The target is a cupin type-2 domain-containing protein from Formimonas warabiya, and the binder is a nanobody. The site is a patch of beta strands and neighboring loops.

Target sequence: MSEKVLEAWETKGRVYVRGLDGDYDLKEERRRIRALPRVLKTSQIPFKGGPRMFNKVILDPKYGGTQTIYLHMKVILPGTESQLHGHQNDALLYILDGSGFSTEDGVRYDWKAGDMVIVQAGVVHQHFCTSEVPARILIIKSKSLAMFANLTFQGLVTPANKESLPGWEGYKPED

Starting nanobody: DVQLVESGGGLVQPGGSLRLSCAASESTIKGYSMAWYRQGPGEQRELVAVITSGGNTYYADSVKGRFTISRDNAKNMVYLLMSNLRPEDTAVYYCNRLAVGPWGQGTQVTVSS

Computed backbone of the complex, before any changes:
């Protein structure tokens, strides 16, 4: 055994004196995190779901180079909507393509490409695509922080429609 | 493409009722969310009511409690039951698949004493 590791364990291997005399740091964990990819090739991450709403998880606690940010991309087909649900994490929706509206606790908020939609913690919400092209939405959440704190809760009120949408059979989103 | 024909409008006194119909042809409304819009003189078209593909409904605050949207997928029909009508409800009423696709001619509703 290395004398350095053994001494730390015998006198202060797990000995922790925060803010007083000893060091407590996460150098090894920081080193591990620093080695994770800095550029995600999102074209290599497939969309899942369908046939009306598709989801691509880009940042997730188990894969991520971030500790508190959850990020995914959602595609909603024209004339359809997401599930109606609520969750404790807040979310930001950056609209990349298309237009539509969201309801938050029954109140309508219109959006279009270039807009940022705020979904506050705990509101019951649903997103509707009102454009001829699919709505493409980048979604940024504090979900990873809530997961680490064991505070994640999500309630489904109305599931998304999972039947094929006439005129869009076989559609798959592209990057 | 879907063709939508609105009907059932007319002249009615304040406090009266009307039932608007929307007949779809060439394509089914099944699977799509449907909505009623209205446009008054010199105004922009505004959303009045939505019925989702799953049957949930949403209403503009100005009509909540007075209007009821419904659908009959088998008959390819959408309806708007309007009760306790007011002069400010005067408008041309249109149905649409959440503003996706072409608009019909609409149906005129006039509320006056």
């Amino acid at each position: 055994m290395s004398e350095k590791v053994l001494e730390a364990w015998e006198t202060k291997g797990r000995v922790y004196v925060r803010g007083l005399d000893g060091d407590y740091d996460l150098k090894e964990e920081r080193r591990r995190i620093r080695a994770l990819p800095r550029v995600l090739k999102t074209s290599q991450i497939p969309f899942k779901g369908g046939p009306r709403m598709f989801n691509k998880v880009i940042l997730d606690p188990k894969y991520g180079g971030t500790q508190t940010i959850y990020l995914h991309m959602k595609v909603i087909l024209p004339g359809t909507e997401s599930q109606l649900h609520g969750h404790q994490n807040d979310a930001l929706l950056y609209i990349l393509d298309g237009s539509g509206f969201s309801t938050e606790d029954g109140v309508r908020y219109d959006w279009k490409a270039g807009d940022m939609v705020i979904v506050q913690a705990g509101v019951v919400h649903q997103h509707f695509c009102t454009s001829e092209v699919p709505a493409r939405i980048l979604i940024i959440k504090s979900k990873s922080l809530a997961m680490f704190a064991n505070l994640t809760f999500q309630g489904l009120v109305t599931p998304a429609n999972k039947e094929s949408l006439p005129g869009w059979e076989g559609y798959k989103p592209e990057d | 493409d879907v063709q939508l024909v609105e009907s059932g409008g007319g002249l009615v006194q304040p406090g009266g009722s009307l039932r608007l119909s929307c007949a779809a042809s060439e394509s089914t409304i099944k699977g799509y969310s449907m909505a009623w819009y209205r446009q008054g003189p010199g105004e922009q078209r505004e959303l009045v009511a939505v019925i989702t593909s799953g049957g949930n409904t949403y209403y503009a605050d100005s009509v909540k409690g007075r209007f009821t949207i419904s659908r009959d997928n088998a008959k390819n029909m959408v309806y708007l039951l309007m009760s306790n009508l007011r002069p400010e409800d005067t408008a041309v009423y249109y149905c649409n698949r959440l503003a996706v696709g072409p608009w019909g001619q609409g149906t005129q509703v006039t509320v006056s004493s």

Every structure and outcome here is computed, with a prediction standing in for an assay. Numbering is sequential along each chain and follows no antibody scheme. Mutations are always in the binder, and the partners they touch belong to the target. The baseline is the best design so far.

## Step 1: positions 30, 31 and 58

We mutate lysine 30 and glycine 31 to arginine, and tyrosine 58 to serine. In CDR1, Lys30 grazes Glu163 and Pro166, and Gly31's backbone hydrogen-bonds to Arg52. In CDR2, Tyr58 rests on Thr103 and Phe128 and hydrogen-bonds to Gln126.

In our computational screen, this combination is predicted to weaken binding greatly. No reliable pose emerges, so the cause is unclear.

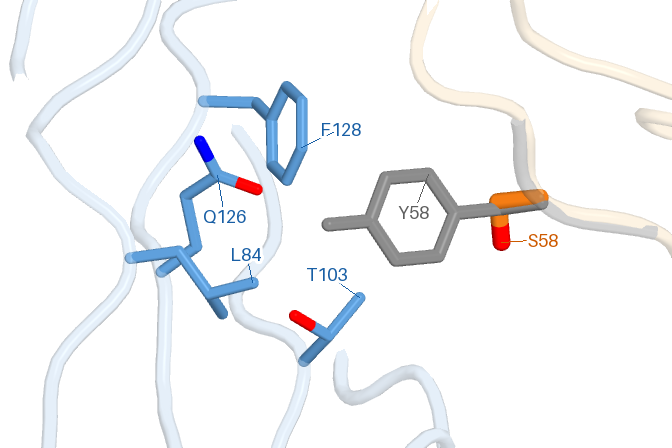
Tyrosine 58 to serine, overlaid on the earlier pose near Thr103, Gln126 and Phe128, with the old side chain gray, the new one orange and target residues blue. Here and below, any dashes link polar atoms that lie close in one sampled model; only those that persist from model to model count as bonds in the text.

## Step 2: positions 54 and 98

We change glycine 54 to phenylalanine and leucine 98 to methionine. Gly54 brushes Glu81, while Leu98 in CDR3 packs against Gly79, Phe101 and Phe128.

Predicted binding strength seems lower than the baseline's, and the pose is uncertain. Flexible methionine may fit the aromatic patch less snugly, or phenylalanine may crowd CDR2.

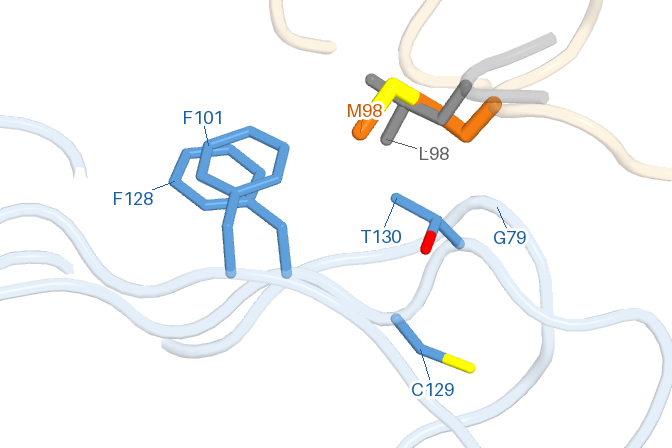
Leucine 98 to methionine, with target Gly79, Phe101 and Phe128.

## Step 3: positions 31, 50 and 98

This step takes glycine 31 to glutamate, valine 50 to phenylalanine and leucine 98 to asparagine. Gly31 bonds to Arg52, Val50 just reaches Phe101, and Leu98 lies against Phe101 and Phe128.

Modeling suggests that the binder loses much of its affinity. It cannot be placed confidently, but polar asparagine is plausibly a poor partner for the target's rings.

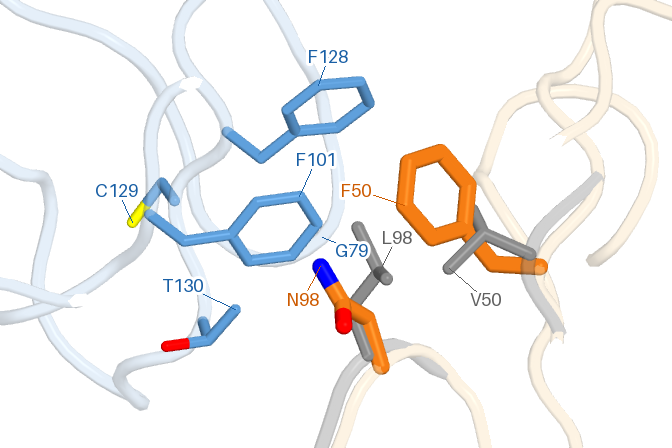
Leucine 98 to asparagine and valine 50 to phenylalanine, overlaid on the earlier pose near target Phe101 and Phe128.

## Step 4: positions 30, 58 and 100

We mutate lysine 30 to arginine, tyrosine 58 to phenylalanine and valine 100 to serine. Lys30 makes only glancing contact, Tyr58 bonds to Gln126, and Val100 packs against Pro78, Thr130 and Glu132.

From what the model says, these mutations likely diminish binding. Phenylalanine lacks tyrosine's hydrogen-bonding hydroxyl, but without a dependable pose we cannot assign blame.

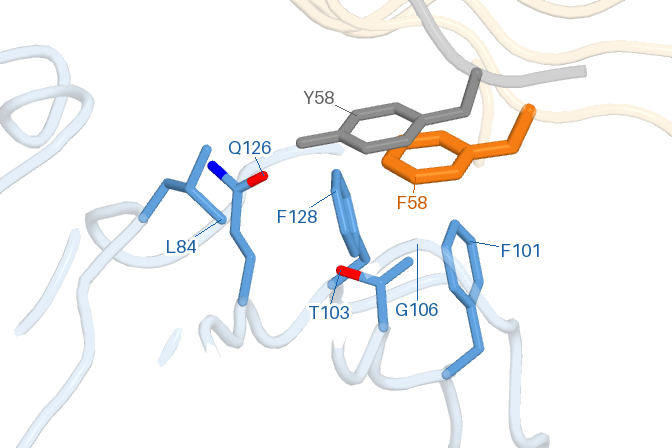
Tyrosine 58 to phenylalanine, with target Thr103, Gln126 and Phe128.

## Step 5: positions 31, 52 and 53

We change glycine 31 to arginine, threonine 52 to serine and serine 53 to threonine. Gly31 bonds to Arg52, Thr52 sits against Glu81 and Phe128, and Ser53 hydrogen-bonds to Glu81 and Asn161.

Our model estimates a large boost in binding, and this variant becomes the baseline. Arg31 keeps the backbone bond and adds packing on Pro166, while Ser52 preserves its contacts. Thr53 retains serine's bonds, packs against both partners and adds a backbone bond to Glu81. The binder's Val50 also settles onto Phe101. Extra packing with hydrogen bonds intact probably explains the joint gain.

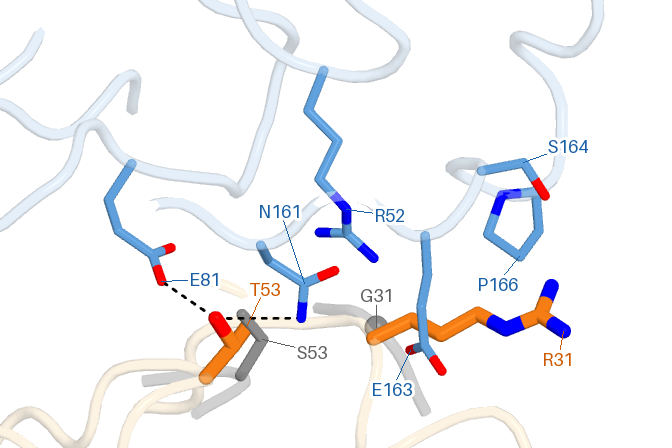
Glycine 31 to arginine and serine 53 to threonine, with target Arg52, Glu81, Asn161 and Pro166.

## Step 6: positions 30, 52 and 58

Next come lysine 30 to leucine, serine 52 to glycine and tyrosine 58 to tryptophan. Lys30 skims Glu163, Ser52 contacts Glu81 and Phe128, and Tyr58 leans on Thr103.

Our screen predicts stronger binding, so all three mutations carry forward. Trp58 spans Thr103 and Arg108 and hydrogen-bonds to Gly106's backbone. Leu30 has no steady partner, and Gly52 hardly meets Glu81. The indole's reach may outweigh contacts lost by the binder's Val50, Thr53 and Asn56, though its effect is not isolated.

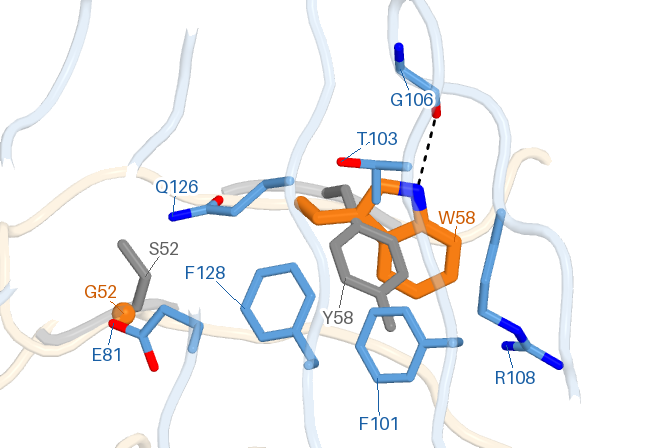
Tyrosine 58 to tryptophan and serine 52 to glycine, with target Glu81, Thr103, Gly106 and Arg108.

## Step 7: positions 32, 56 and 58

We mutate tyrosine 32 to histidine, asparagine 56 to leucine and tryptophan 58 to glutamine. Tyr32 nestles against Pro78, Gly79 and Leu165 and bonds to Pro166's backbone. Asn56 bonds to Gln126, and Trp58 covers Thr103 and Arg108.

Computed binding strength seems far below the baseline's, with no trustworthy pose. Histidine may be too short to replace tyrosine, and leucine cannot make asparagine's side-chain bond.

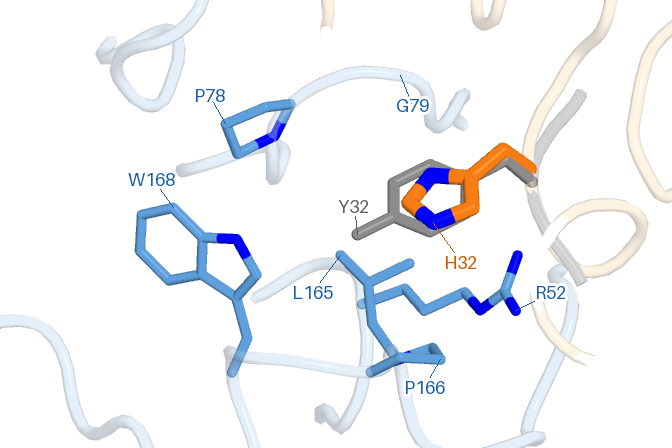
Tyrosine 32 to histidine, with target Pro78, Gly79, Leu165 and Pro166.

## Step 8: positions 31 and 100

We change arginine 31 to leucine and valine 100 to serine. Arg31 bonds through its backbone to Arg52 and packs against Pro166, while Val100 touches Pro78.

Modeling suggests a steep loss of affinity. Leu31 keeps both contacts and adds Glu163, while Ser100 only grazes Thr130 and Glu132. The binder's Arg97 gains a salt bridge to Glu132, and its Leu98 leaves Gly79. These shifts do not readily explain so large a drop.

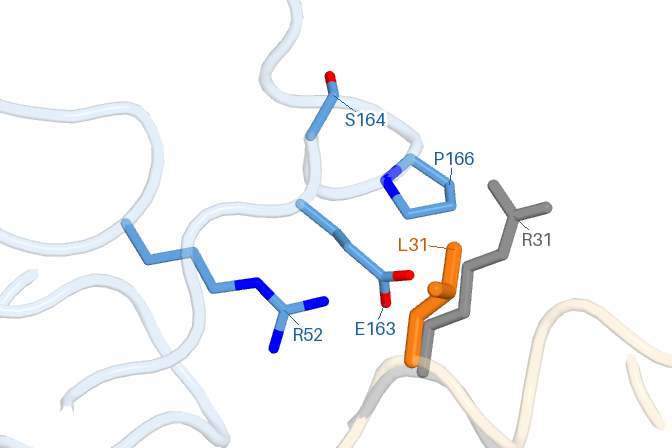
Arginine 31 to leucine, with target Arg52, Glu163 and Pro166.

## Step 9: positions 33, 53 and 100

This step takes serine 33 to alanine, threonine 53 to asparagine and valine 100 to serine. Ser33 bonds to Gly79 and Glu81, Thr53 to Glu81 and Asn161, and Val100 rests on Pro78.

According to the model, binding likely falls sharply. Ala33 keeps only the backbone bond to Gly79, Asn53 trades its side-chain bond to Glu81 for one to Arg52, and Ser100 meets Glu132. The binder's Asn56 and Leu98 lose Gln126 and Gly79, respectively. Removing the hydroxyls that satisfy Glu81's carboxylate is a likely cost.

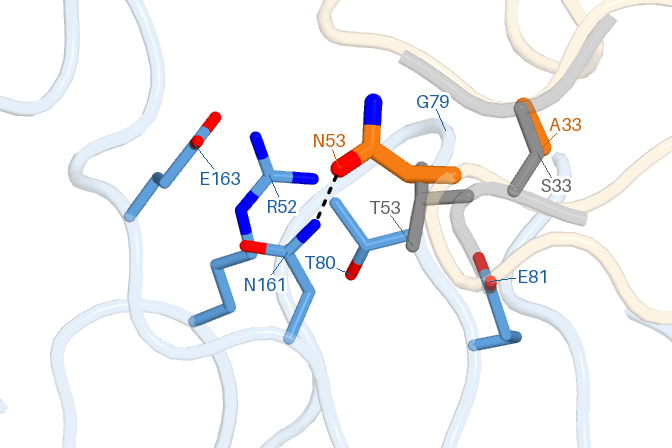
Threonine 53 to asparagine and serine 33 to alanine, with target Arg52, Gly79, Glu81 and Asn161.

## Step 10: positions 58 and 100

We mutate tryptophan 58 and valine 100 to serine. Trp58 contacts Thr103, Gly106 and Arg108, and Val100 contacts Pro78.

Our model estimates that the pair boosts binding, giving a new baseline. Ser58 scarcely touches the target, and Ser100 packs against Glu132. The binder's Val50 now meets Phe101 and Phe128, and its Leu47 gains a backbone bond to Arg108, although Thr53 stops packing on Asn161. Less bulk may let this face sit closer. Both serines appeared in losing variants earlier, so context seems to matter.

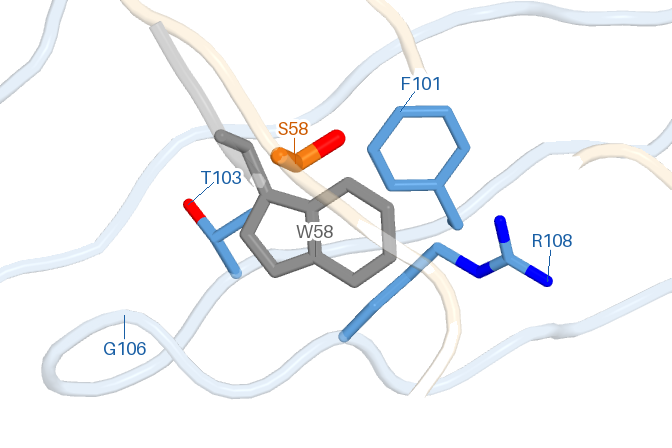
Tryptophan 58 to serine, with target Phe101, Thr103, Gly106 and Arg108.

## Step 11: positions 32, 52 and 58

We change tyrosine 32 to tryptophan, glycine 52 to asparagine and serine 58 to valine. Tyr32 lies against Pro78, Gly79 and Leu165 and bonds to Pro166, whereas Gly52 and Ser58 make only faint contact.

The screen predicts much weaker binding and yields no convincing pose. Tryptophan, like histidine, may miss tyrosine's bond to Pro166, but neither is tested alone.

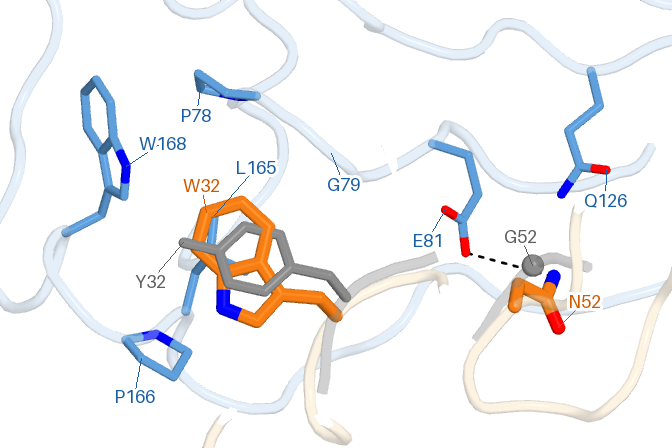
Tyrosine 32 to tryptophan and glycine 52 to asparagine, with target Pro78, Glu81, Leu165 and Pro166.

## Step 12: positions 31, 50 and 100

Here we take arginine 31 to leucine, valine 50 to phenylalanine and serine 100 to arginine. Arg31, despite lying near the like-charged Arg52, bonds to it and to Ser164's backbone and packs against Pro166. Val50 touches Phe101 and Phe128, and Ser100 touches Glu132.

Predicted binding strength seems far lower than the baseline's, and the pose is unresolved. Leucine's side chain cannot bond to Ser164, and phenylalanine may overfill valine's space.

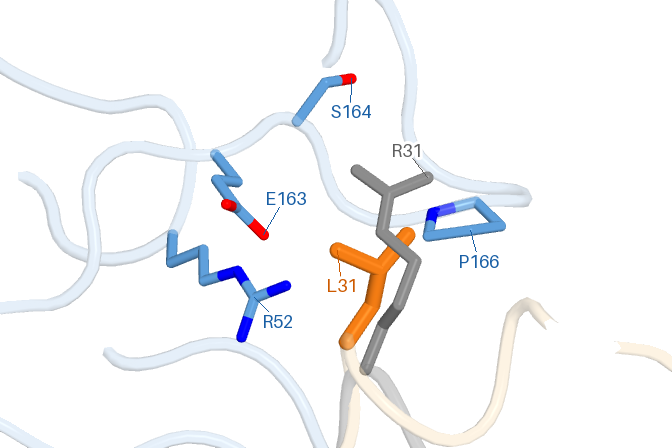
Arginine 31 to leucine, with target Arg52, Ser164 and Pro166.

## Step 13: positions 28, 52 and 53

We mutate threonine 28 to lysine, glycine 52 to threonine and threonine 53 to glycine. Thr28 brushes Pro166, Gly52 brushes Glu81 and Phe128, and Thr53 bonds to Glu81 and Asn161.

Modeling suggests that affinity drops heavily, with no reliable placement. The starting design accommodates Thr52, so losing the hydroxyl at 53 is a likelier suspect.

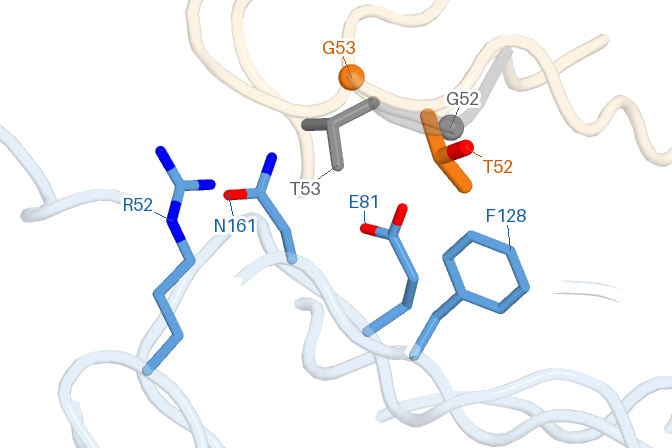
Threonine 53 to glycine and glycine 52 to threonine, overlaid on the earlier pose near target Glu81, Phe128 and Asn161.

## Step 14: positions 58 and 100

We change serine 58 to histidine and serine 100 to tyrosine. Ser58 lightly touches Phe101, Thr103 and Arg108, and Ser100 sits against Glu132.

From what the model says, this likely diminishes binding greatly. His58 packs against Phe101, Thr103 and Phe128, and Tyr100 stays on Glu132. The binder's Thr53 regains packing on Asn161, while its Ala99 loses Thr130. The contacts leave the drop unexplained, a reminder that more packing need not help.

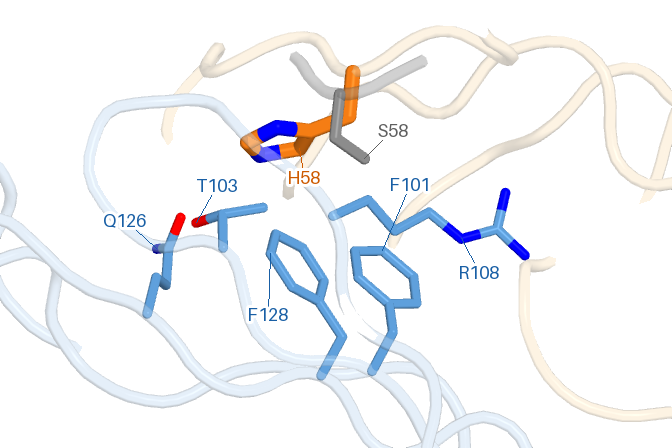
Serine 58 to histidine, with target Phe101, Thr103 and Phe128.

## Step 15: positions 31, 98 and 99

We mutate arginine 31 to glycine, leucine 98 to aspartate and alanine 99 to tyrosine. Arg31 engages Arg52, Ser164 and Pro166. Leu98 packs against Gly79, Phe128 and Thr130, and Ala99 against Pro78 and Thr130.

Our model estimates greatly diminished binding and finds no secure pose. Aspartate would put charge against a nonpolar patch, tyrosine may not fit, and glycine gives up arginine's side-chain contacts.

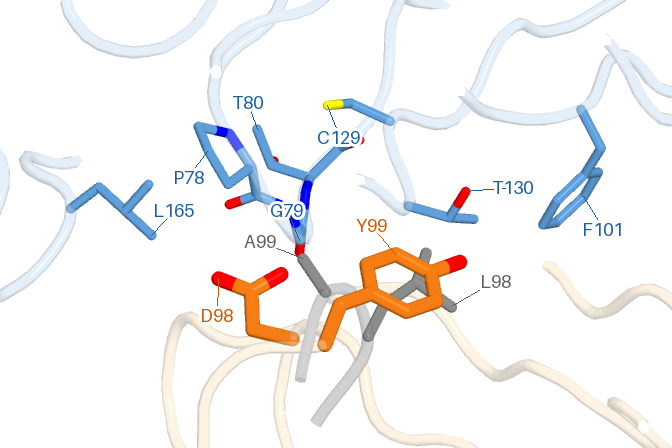
Alanine 99 to tyrosine and leucine 98 to aspartate, overlaid on the earlier pose near target Pro78, Gly79 and Thr130.

## What the predictions favor

The best design comes from step 10, with a confidently modeled interface and predicted binding far stronger than at the start. It carries Leu30, Arg31, Gly52, Thr53, Ser58 and Ser100.

Final nanobody: DVQLVESGGGLVQPGGSLRLSCAASESTILRYSMAWYRQGPGEQRELVAVIGTGGNTSYADSVKGRFTISRDNAKNMVYLLMSNLRPEDTAVYYCNRLASGPWGQGTQVTVSS

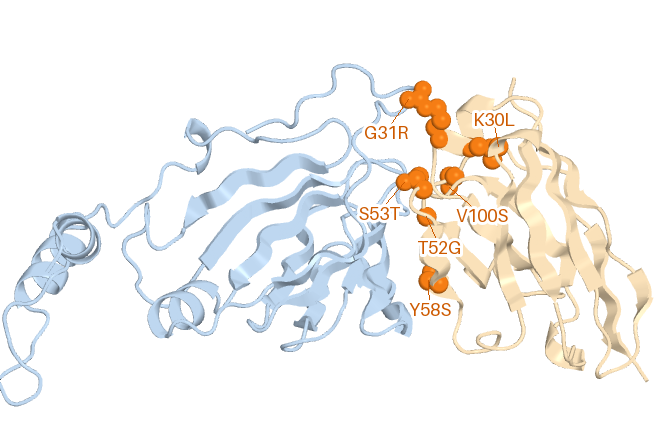
The final complex, with the target pale blue, the binder pale orange and side chains that differ from the start as orange spheres.

The predictions favor small hydroxyl side chains at binder positions 33 and 53, bonding to the target's Glu81, and asparagine at 56, bonding to Gln126 and Thr158. In CDR1, Arg31 and Tyr32 hold the target loop around Pro166. Aliphatic Leu47, Val50 and Leu98 cover the target's Phe101 and Phe128, with compact Ala99 against Pro78 and Thr130. Serine suits 58 and 100 when paired in this background, though larger residues work in earlier baselines.

The modeled results argue against polar or charged residues at 98, bulky rings at 50 and 99, replacing Tyr32, and removing the hydroxyls that face the target's Glu81. Because every step combines mutations, each of these preferences remains an inference.